Recognition of a DUF5655 domain-containing protein by an antibody Fv

The target was a DUF5655 domain-containing protein from Spirochaetia, represented by this sequence: MDIQTFFASFPESYKIYLVVNEVIDALGPSVVQITTSQIRYTASHHFAYLWIPGRYQKGRVAPLVLSIPLPYVDATVEWKEVVEVSPKVFMHHKELWTSSDLDHRLVHILRSSYAQ

The starting Fv, numbered sequentially along each chain, was: VH: QVQLQQSDAELVKPGASVKISCKASGYSFTVFLMHWAKQKPEQGLEWIGYIFPYNGNTKYNEKFKGKATLTADKSSSTAYMQLNSLTSEDSAVYFCKRLFSKHWGQGTTLTVSS VL: DIQMTQSPASLSVSVGETVTITCRASENIKNKLAWYQQKQGKSPQLLVYAASVLADGVPSRFSGSGSGTQYSLKINSLQSEDFGSYYCQHYYRTPFTFGGGTRLEIK

This is the structural model for those sequences.
Amino acid sequence: MDIQTFFASFPESYKIYLVVNEVIDALGPSVVQITTSQIRYTASHHFAYLWIPGRYQKGRVAPLVLSIPLPYVDATVEWKEVVEVSPKVFMHHKELWTSSDLDHRLVHILRSSYAQ
Amino acid sequence: QVQLQQSDAELVKPGASVKISCKASGYSFTVFLMHWAKQKPEQGLEWIGYIFPYNGNTKYNEKFKGKATLTADKSSSTAYMQLNSLTSEDSAVYFCKRLFSKHWGQGTTLTVSS
Amino acid sequence: DIQMTQSPASLSVSVGETVTITCRASENIKNKLAWYQQKQGKSPQLLVYAASVLADGVPSRFSGSGSGTQYSLKINSLQSEDFGSYYCQHYYRTPFTFGGGTRLEIK
């Protein structure tokens, strides 16, 4: 699946994705894999995921969610949800309503996951 | 509202250096790349490079390596471009920009003359 | 480096006409292409990014299209405020080169 197909019905999500993708590219090299449900970024491990809540839910939902696995629970960002998905792996979900939701603290957490 | 305010026009002699500033407001300065471009009428637009203010990482067009140095000051939300060993070929308008932002900086005219 | 070949270099047209400007990339740029408008004496402004997405506030008479190596900017029903210069730029991999530009003059 390609990027255009993934965002075909979600133009507002695509606008935010373009900004997030630029920032992730600036962190360093990574491999991008796209399925029907998500975009996954991989370096030394899978360090970031993007997905579209509106594909699964009706009503007012965030255009895009950034999900970041960490070996600890971060308390510096206001997360929508943090889920322990396996021992010592905590998935942190951040709603992105606009590209402005990608702030300094969130980028720091992205960098931390990238560096694991 | 996103704004990029550049420093005033400069008139300088050959061999000098100049430092052009680009002050950002209305967004989180550190999390977005700041790009720079050069414009001469007969040569159009040229991409100089970018800086990622979060960590100071830069990428340069090879043409401008050694000529331009990009820096950022997080505390003042200001990006800088220093141009060294100036010649008449460096006379141009220089812009700062964010890649997906509608408006660029207003431009800084550099005139290098003896 | 990825070269961007933009055509035409200049164009004289009347208000109400439809204009198409093209950019050809020397390799596939995966729709990572922007179009800018620059009015005389001013800084460039973003019209289109991701090949086809209109920037906020851009009139619907502007549209971007294309894929791979071939991209176009179309202006339907040209207005007097549309004259100026137009540039494409890819952002697929550094350096993010611009096309040579198109000067659009209103007749």

All structures and outcomes below were computed, with each verdict drawn from a predicted interface and none from a binding experiment.

The first mutant changed VH leucine 33 to phenylalanine, VL lysine 30 to tyrosine and VL aspartate 56 to tyrosine. Predicted affinity fell sharply, and the starting design remained the parent sequence. VH Leu33 had rested against target Glu22 and Ala26, while VL Lys30 and Asp56 had grazed target Gln4 and Lys15, respectively. Three new rings may have crowded the interface, but the mutant could not be placed reliably on the target.

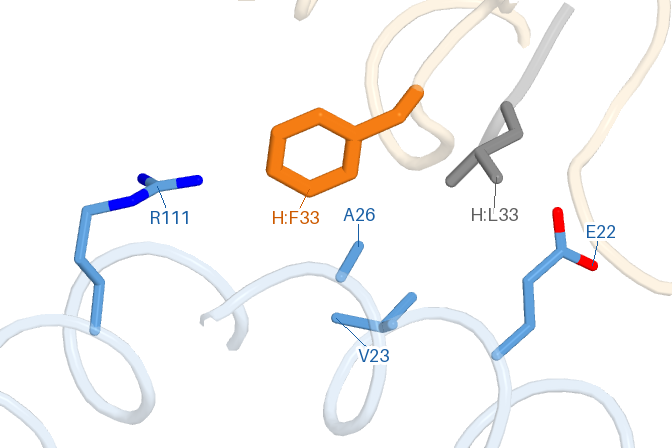
VH leucine 33 to phenylalanine, with the old side chain gray, the new one orange, and target Glu22, Val23, Ala26 and Arg111 blue. Here and below, any dashes link polar atoms that lie close in one sampled model; a bond that most other predictions lack is treated as absent in the text.

Changing VH serine 28 to lysine, tyrosine 54 to methionine and phenylalanine 100 to tryptophan was strongly disfavored by the calculation. VH Tyr54 had lain against target His104, Val107 and Arg111 and hydrogen-bonded to His108, a bond methionine was ill suited to keep. VH Ser28 had brushed target His104, and VH Phe100 had covered target Leu18. No dependable complex emerged to show which change mattered.

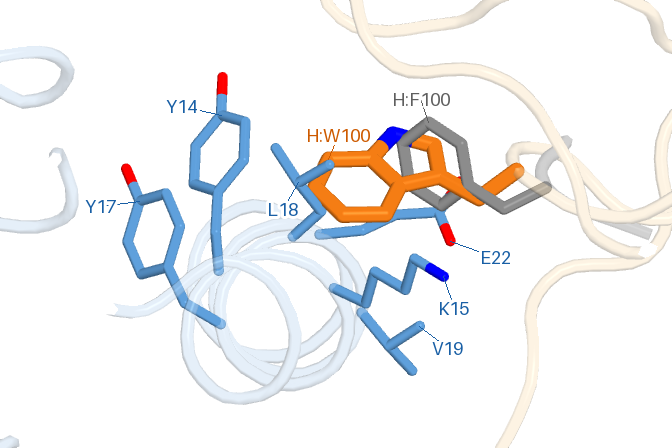
VH phenylalanine 100 to tryptophan, overlaid on the parent complex near target Tyr14, Leu18 and Glu22.

VH phenylalanine 100 to leucine, made alone, lowered predicted affinity. The side chain that had met target Leu18 became smaller but stayed hydrophobic. Its new contacts were too uncertain to explain the loss.

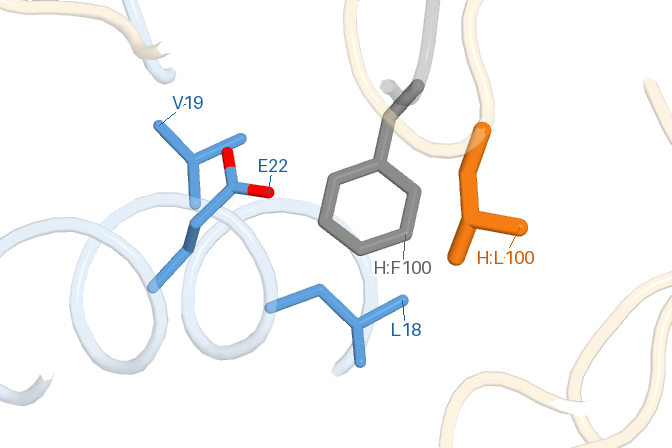
VH phenylalanine 100 to leucine beside target Leu18, Val19 and Glu22.

VH phenylalanine 52 to tyrosine raised predicted affinity greatly. The ring kept its contact with target Ala26 and gained a hydrogen bond to target Arg111, whose guanidinium group suits a hydroxyl partner. The backbone of VH Thr30 also bonded to that arginine, and VH Val31 reached target Val23. Securing the arginine probably outweighed the contacts that VH Val31, Leu33 and Tyr54 lost with target Asp103, Glu22 and Val107, respectively. This mutant became the parent sequence.

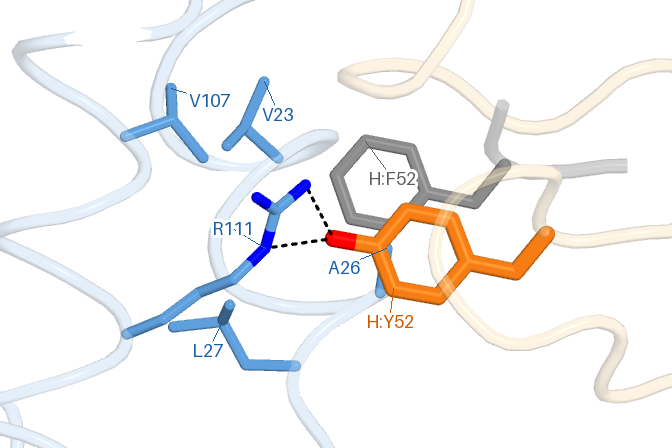
VH phenylalanine 52 to tyrosine among target Val23, Ala26, Leu27, Val107 and Arg111.

With VH threonine 30 changed to methionine, predicted affinity dropped steeply. The methionine settled against target His104, and both VH residue 30 and VH Tyr52 lost their hydrogen bonds to target Arg111. VH Val31 traded target Val23 for Leu102 and Asp103, and VH Tyr54 regained target Val107. The added packing apparently could not replace the bonds to the arginine.

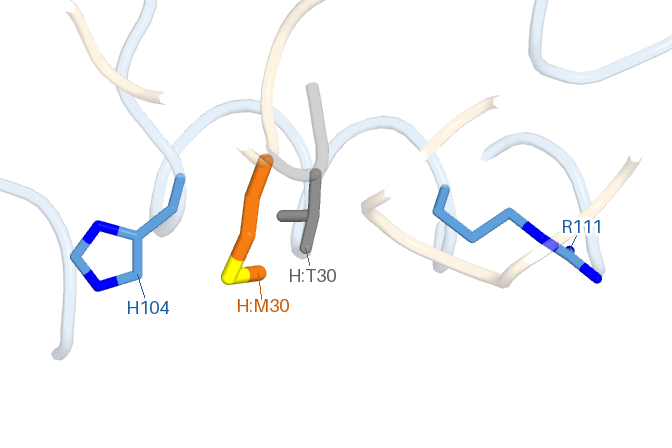
VH threonine 30 to methionine with target His104 and Arg111.

The next mutant paired VH phenylalanine 100 to leucine with VL asparagine 31 to isoleucine, and the calculation strongly disfavored it. In the parent sequence, VH Phe100 lay against target Leu18 and Glu22, and VL Asn31 just reached target Gln4. The mutant's binding mode was unresolved, leaving the cause open.

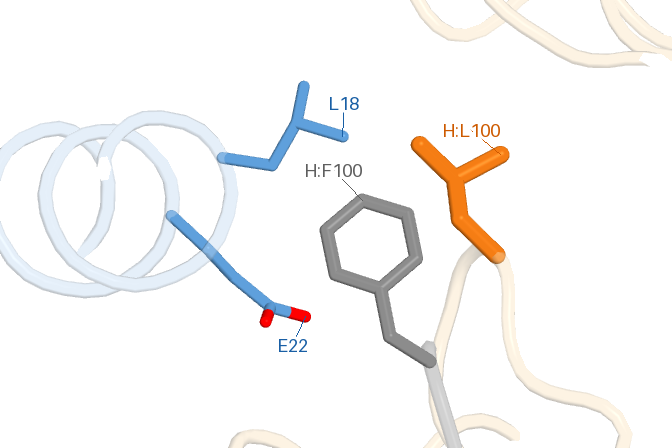
VH phenylalanine 100 to leucine near target Leu18 and Glu22.

VH leucine 99 to serine together with VH phenylalanine 100 to tyrosine brought a large fall in predicted affinity. Both original residues had contacted target Glu22, and the phenylalanine also met target Leu18. A more polar loop may have suited this helix surface poorly, though no trustworthy structure was available to confirm it.

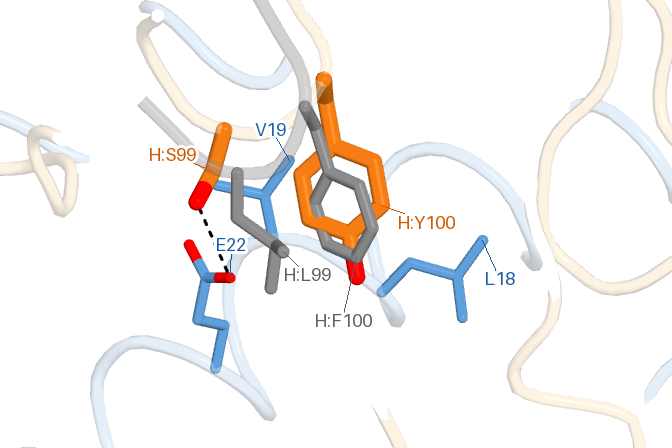
VH leucine 99 to serine and phenylalanine 100 to tyrosine with target Leu18, Val19 and Glu22.

VH lysine 102 to arginine left predicted affinity essentially unchanged and was not retained. The positive charge was conserved, and neither side chain engaged the target steadily. A new contact between VH Ser28 and target His104 brought no evident benefit.

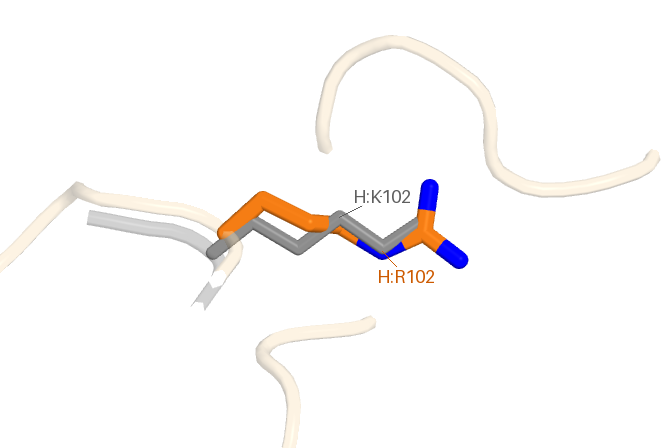
VH lysine 102 to arginine, with no target residue close enough to draw.

The calculation was indifferent to VL lysine 30 to asparagine, and the parent sequence stood. Neither residue held a lasting contact with the target, which probably explained why the charge was dispensable.

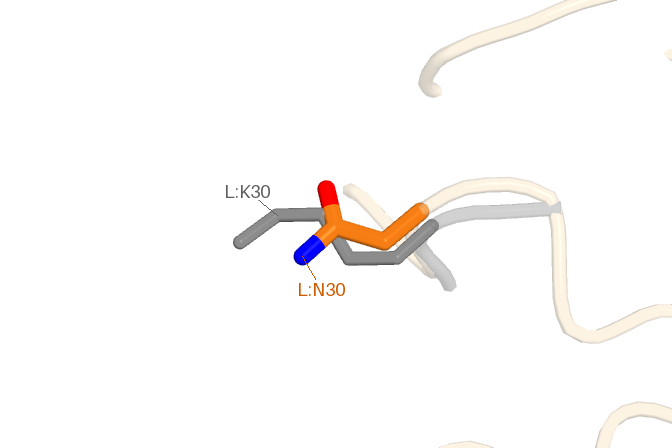
VL lysine 30 to asparagine, with no target residue in drawing range.

Combining VH phenylalanine 100 to leucine, VH lysine 102 to arginine and VL asparagine 31 to isoleucine reduced predicted affinity greatly. Of the replaced residues, only VH Phe100 had made substantial contact, with target Leu18 and Glu22. As with the same mutant lacking the arginine, no well-defined complex was found.

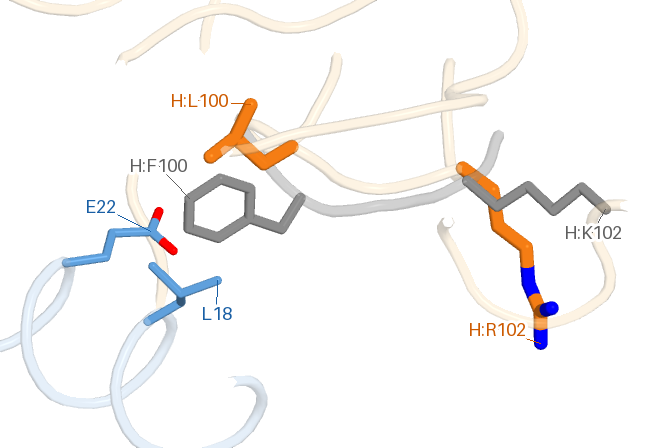
VH phenylalanine 100 to leucine and lysine 102 to arginine, overlaid on the parent complex near target Leu18 and Glu22.

A mutant carrying VH leucine 33 to glycine, tyrosine 52 to methionine and leucine 99 to methionine was heavily disfavored by the calculation. It removed the leucine side chain and the ring that had met target Ala26, along with the hydroxyl directed at target Arg111, and altered a neighbor of target Glu22. Those losses were plausible causes, although the new geometry was uncertain.

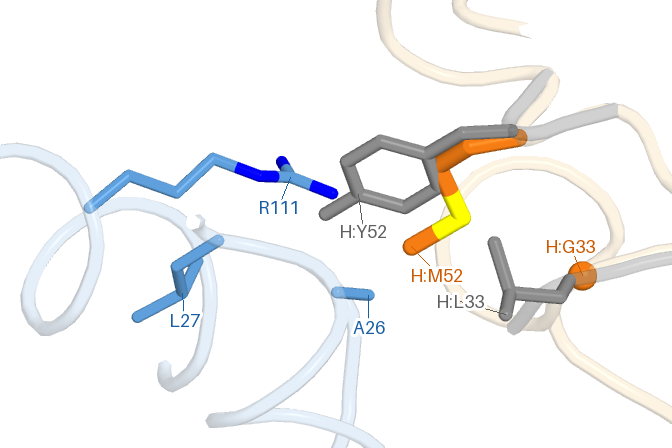
VH tyrosine 52 to methionine and leucine 33 to glycine, overlaid on the parent complex near target Ala26, Leu27 and Arg111.

When VH phenylalanine 100 to leucine was paired with VH lysine 102 to arginine, predicted affinity rose. The leucine preserved the contacts with target Leu18 and Glu22, so a ring was not required there, and the arginine made no steady contact. Elsewhere VL Lys32 formed a salt bridge with target Asp25, while VH Leu99 eased away from target Glu22. The bridge may have contributed, but the contacts did not explain why related mutants had fared so differently. Both substitutions entered the parent sequence.

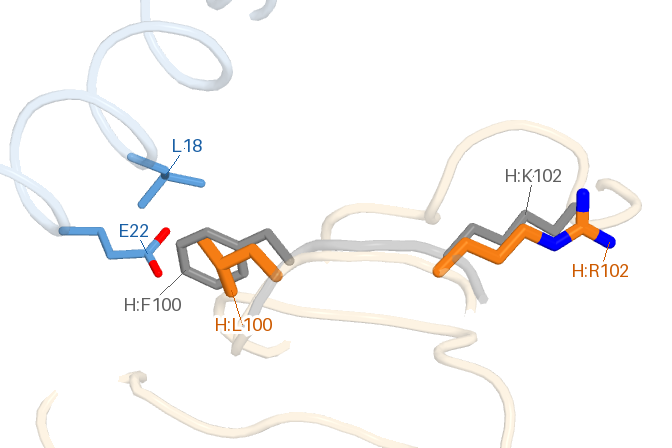
VH phenylalanine 100 to leucine and lysine 102 to arginine with target Leu18 and Glu22.

VH arginine 98 to asparagine, VH leucine 99 to arginine and VL asparagine 31 to alanine together lowered predicted affinity sharply. The two VH residues had only skimmed target Glu22, and the VL residue target Gln4. Such light contacts did not account for the loss. Moving a charge along the VH loop may have disturbed its shape, but the mutant could not be positioned with confidence.

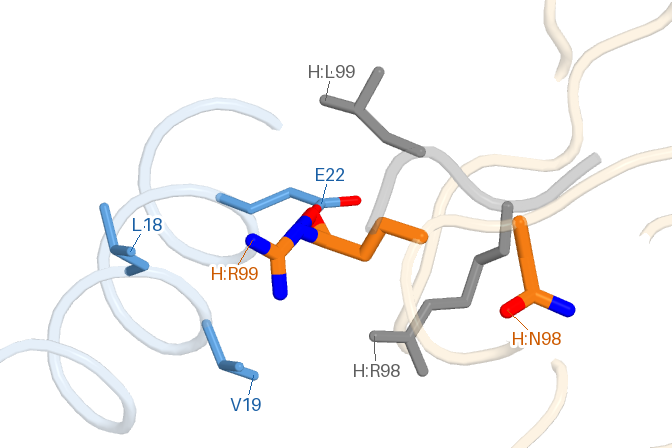
VH arginine 98 to asparagine and leucine 99 to arginine near target Leu18, Val19 and Glu22.

VH methionine 34 to leucine made no appreciable difference to predicted affinity and was set aside. One hydrophobic side chain replaced another, neither in steady contact with the target.

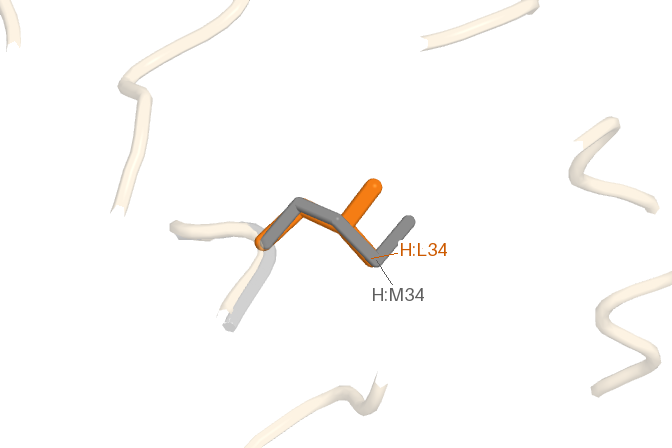
VH methionine 34 to leucine, with no target residue near enough to show.

On changing VH valine 31 to leucine, predicted affinity fell a long way. The valine had fitted among target Val23, His104 and Val107, spanning two helices. Leucine kept the latter two contacts but lost target Val23, and the salt bridge from VL Lys32 to target Asp25 disappeared. The site appeared to select for valine's compact shape as well as its hydrophobicity.

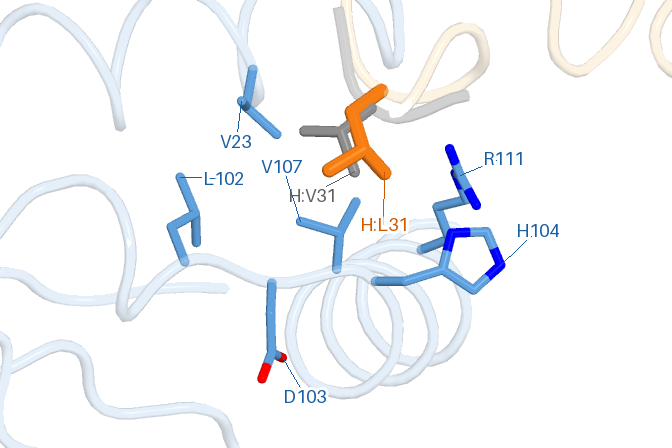
VH valine 31 to leucine among target Val23, His104, Val107 and neighboring residues.

VH phenylalanine 32 to tyrosine, VH tyrosine 54 to phenylalanine and VL alanine 50 to arginine were, as a set, strongly disfavored by the calculation. VH Phe32 had covered target Val19, Glu22 and Val23, VH Tyr54 had leaned on target Arg111, and VL Ala50 had touched target Leu18. A hydroxyl and a bulky cation may have been unwelcome at largely nonpolar sites, but no reliable structure was obtained and no substitution was isolated.

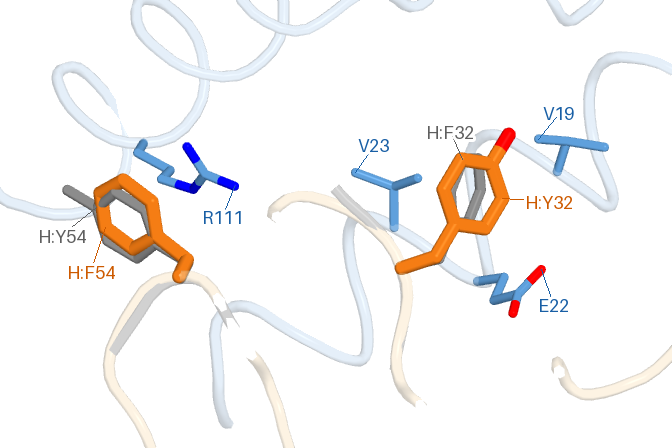
VH phenylalanine 32 to tyrosine and tyrosine 54 to phenylalanine, overlaid on the parent complex near target Val19, Glu22, Val23 and Arg111.

VH methionine 34 to leucine, VH serine 101 to glutamine and VL asparagine 31 to isoleucine were, as a set, favored by the calculation, and all joined the parent sequence. Neither VH position contacted the target steadily before or after. VL Ile31 kept a glancing contact with target Gln4 and added another with target Tyr14. That was a thin explanation, since the same isoleucine had appeared in strongly disfavored mutants, and the gain could be assigned only to the combination.

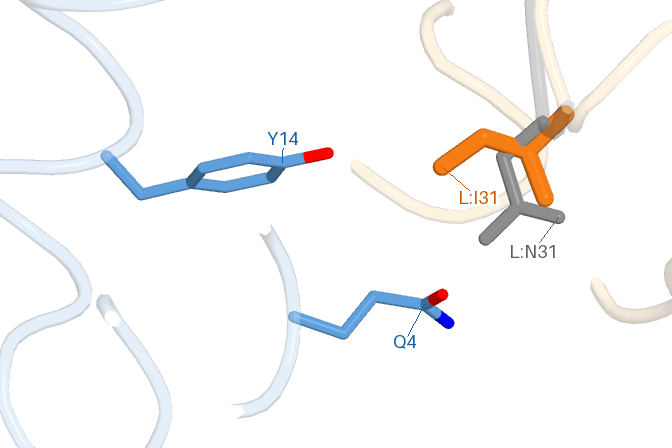
VL asparagine 31 to isoleucine with target Gln4 and Tyr14.

VH tyrosine 54 to isoleucine caused a steep fall in predicted affinity and was not kept. The tyrosine had lain against target Arg111, and a shorter, branched side chain may have been unable to offer the same broad surface. The mutant's own contacts remained undetermined.

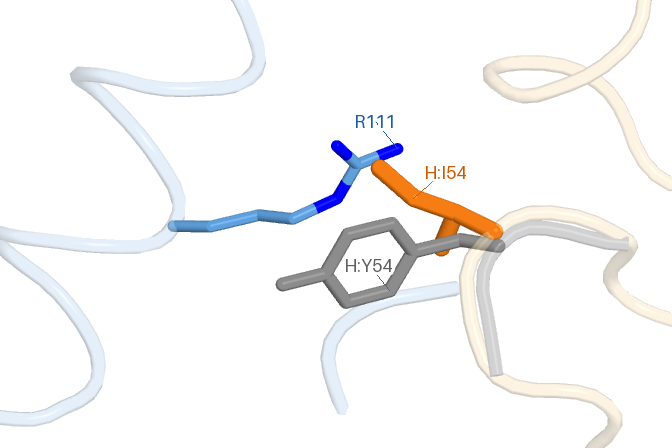
VH tyrosine 54 to isoleucine, overlaid on the parent complex beside target Arg111.

The best design thus carried VH Leu34, Tyr52, Leu100, Gln101 and Arg102, together with VL Ile31. Its interface was modelled with confidence, and its predicted affinity stood far above that of the starting Fv.

Its sequence was: VH: QVQLQQSDAELVKPGASVKISCKASGYSFTVFLLHWAKQKPEQGLEWIGYIYPYNGNTKYNEKFKGKATLTADKSSSTAYMQLNSLTSEDSAVYFCKRLLQRHWGQGTTLTVSS VL: DIQMTQSPASLSVSVGETVTITCRASENIKIKLAWYQQKQGKSPQLLVYAASVLADGVPSRFSGSGSGTQYSLKINSLQSEDFGSYYCQHYYRTPFTFGGGTRLEIK

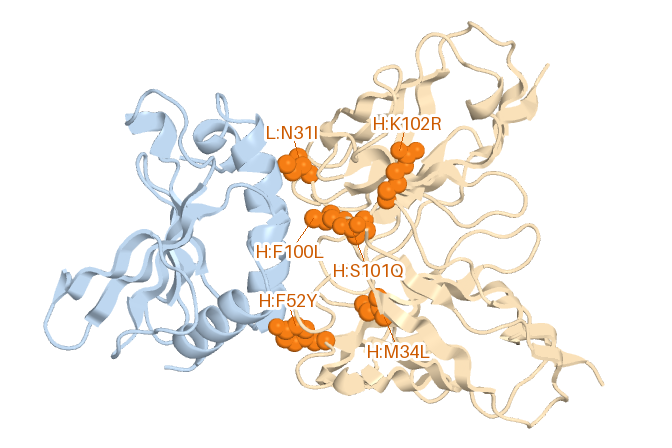
The final complex, with the target pale blue, the Fv pale orange and the side chains that differ from the start as orange spheres.

The predictions favored a binder that held target Arg111 from several sides, through hydrogen bonds from VH Tyr52 and the VH Thr30 backbone and through packing by VH Tyr54. Beside this they favored closely fitted nonpolar residues: a compact valine at VH 31 between target Val23, His104 and Val107, phenylalanine at VH 32 over target Val19, Glu22 and Val23, and leucine at VH 33 against target Ala26. Target Leu18 was surrounded by VH Leu100, VL Tyr49 and the small VL Ala50. Nearby, VL Val53 met target Tyr14 and Lys15, and VL Asp56 formed a salt bridge with that lysine. Several of these positions were never varied alone, so their preferences were inferred largely from the modelled contacts.

The clearest substitutions to avoid, by these predictions, were methionine at VH 30, leucine at VH 31 and isoleucine at VH 54. Added polarity or charge near target Leu18 and Val19 was also disfavored, though tested only in combinations. Leucine at VH 100 and isoleucine at VL 31 were favored only alongside particular partner substitutions, so the predictions supported keeping those combinations intact.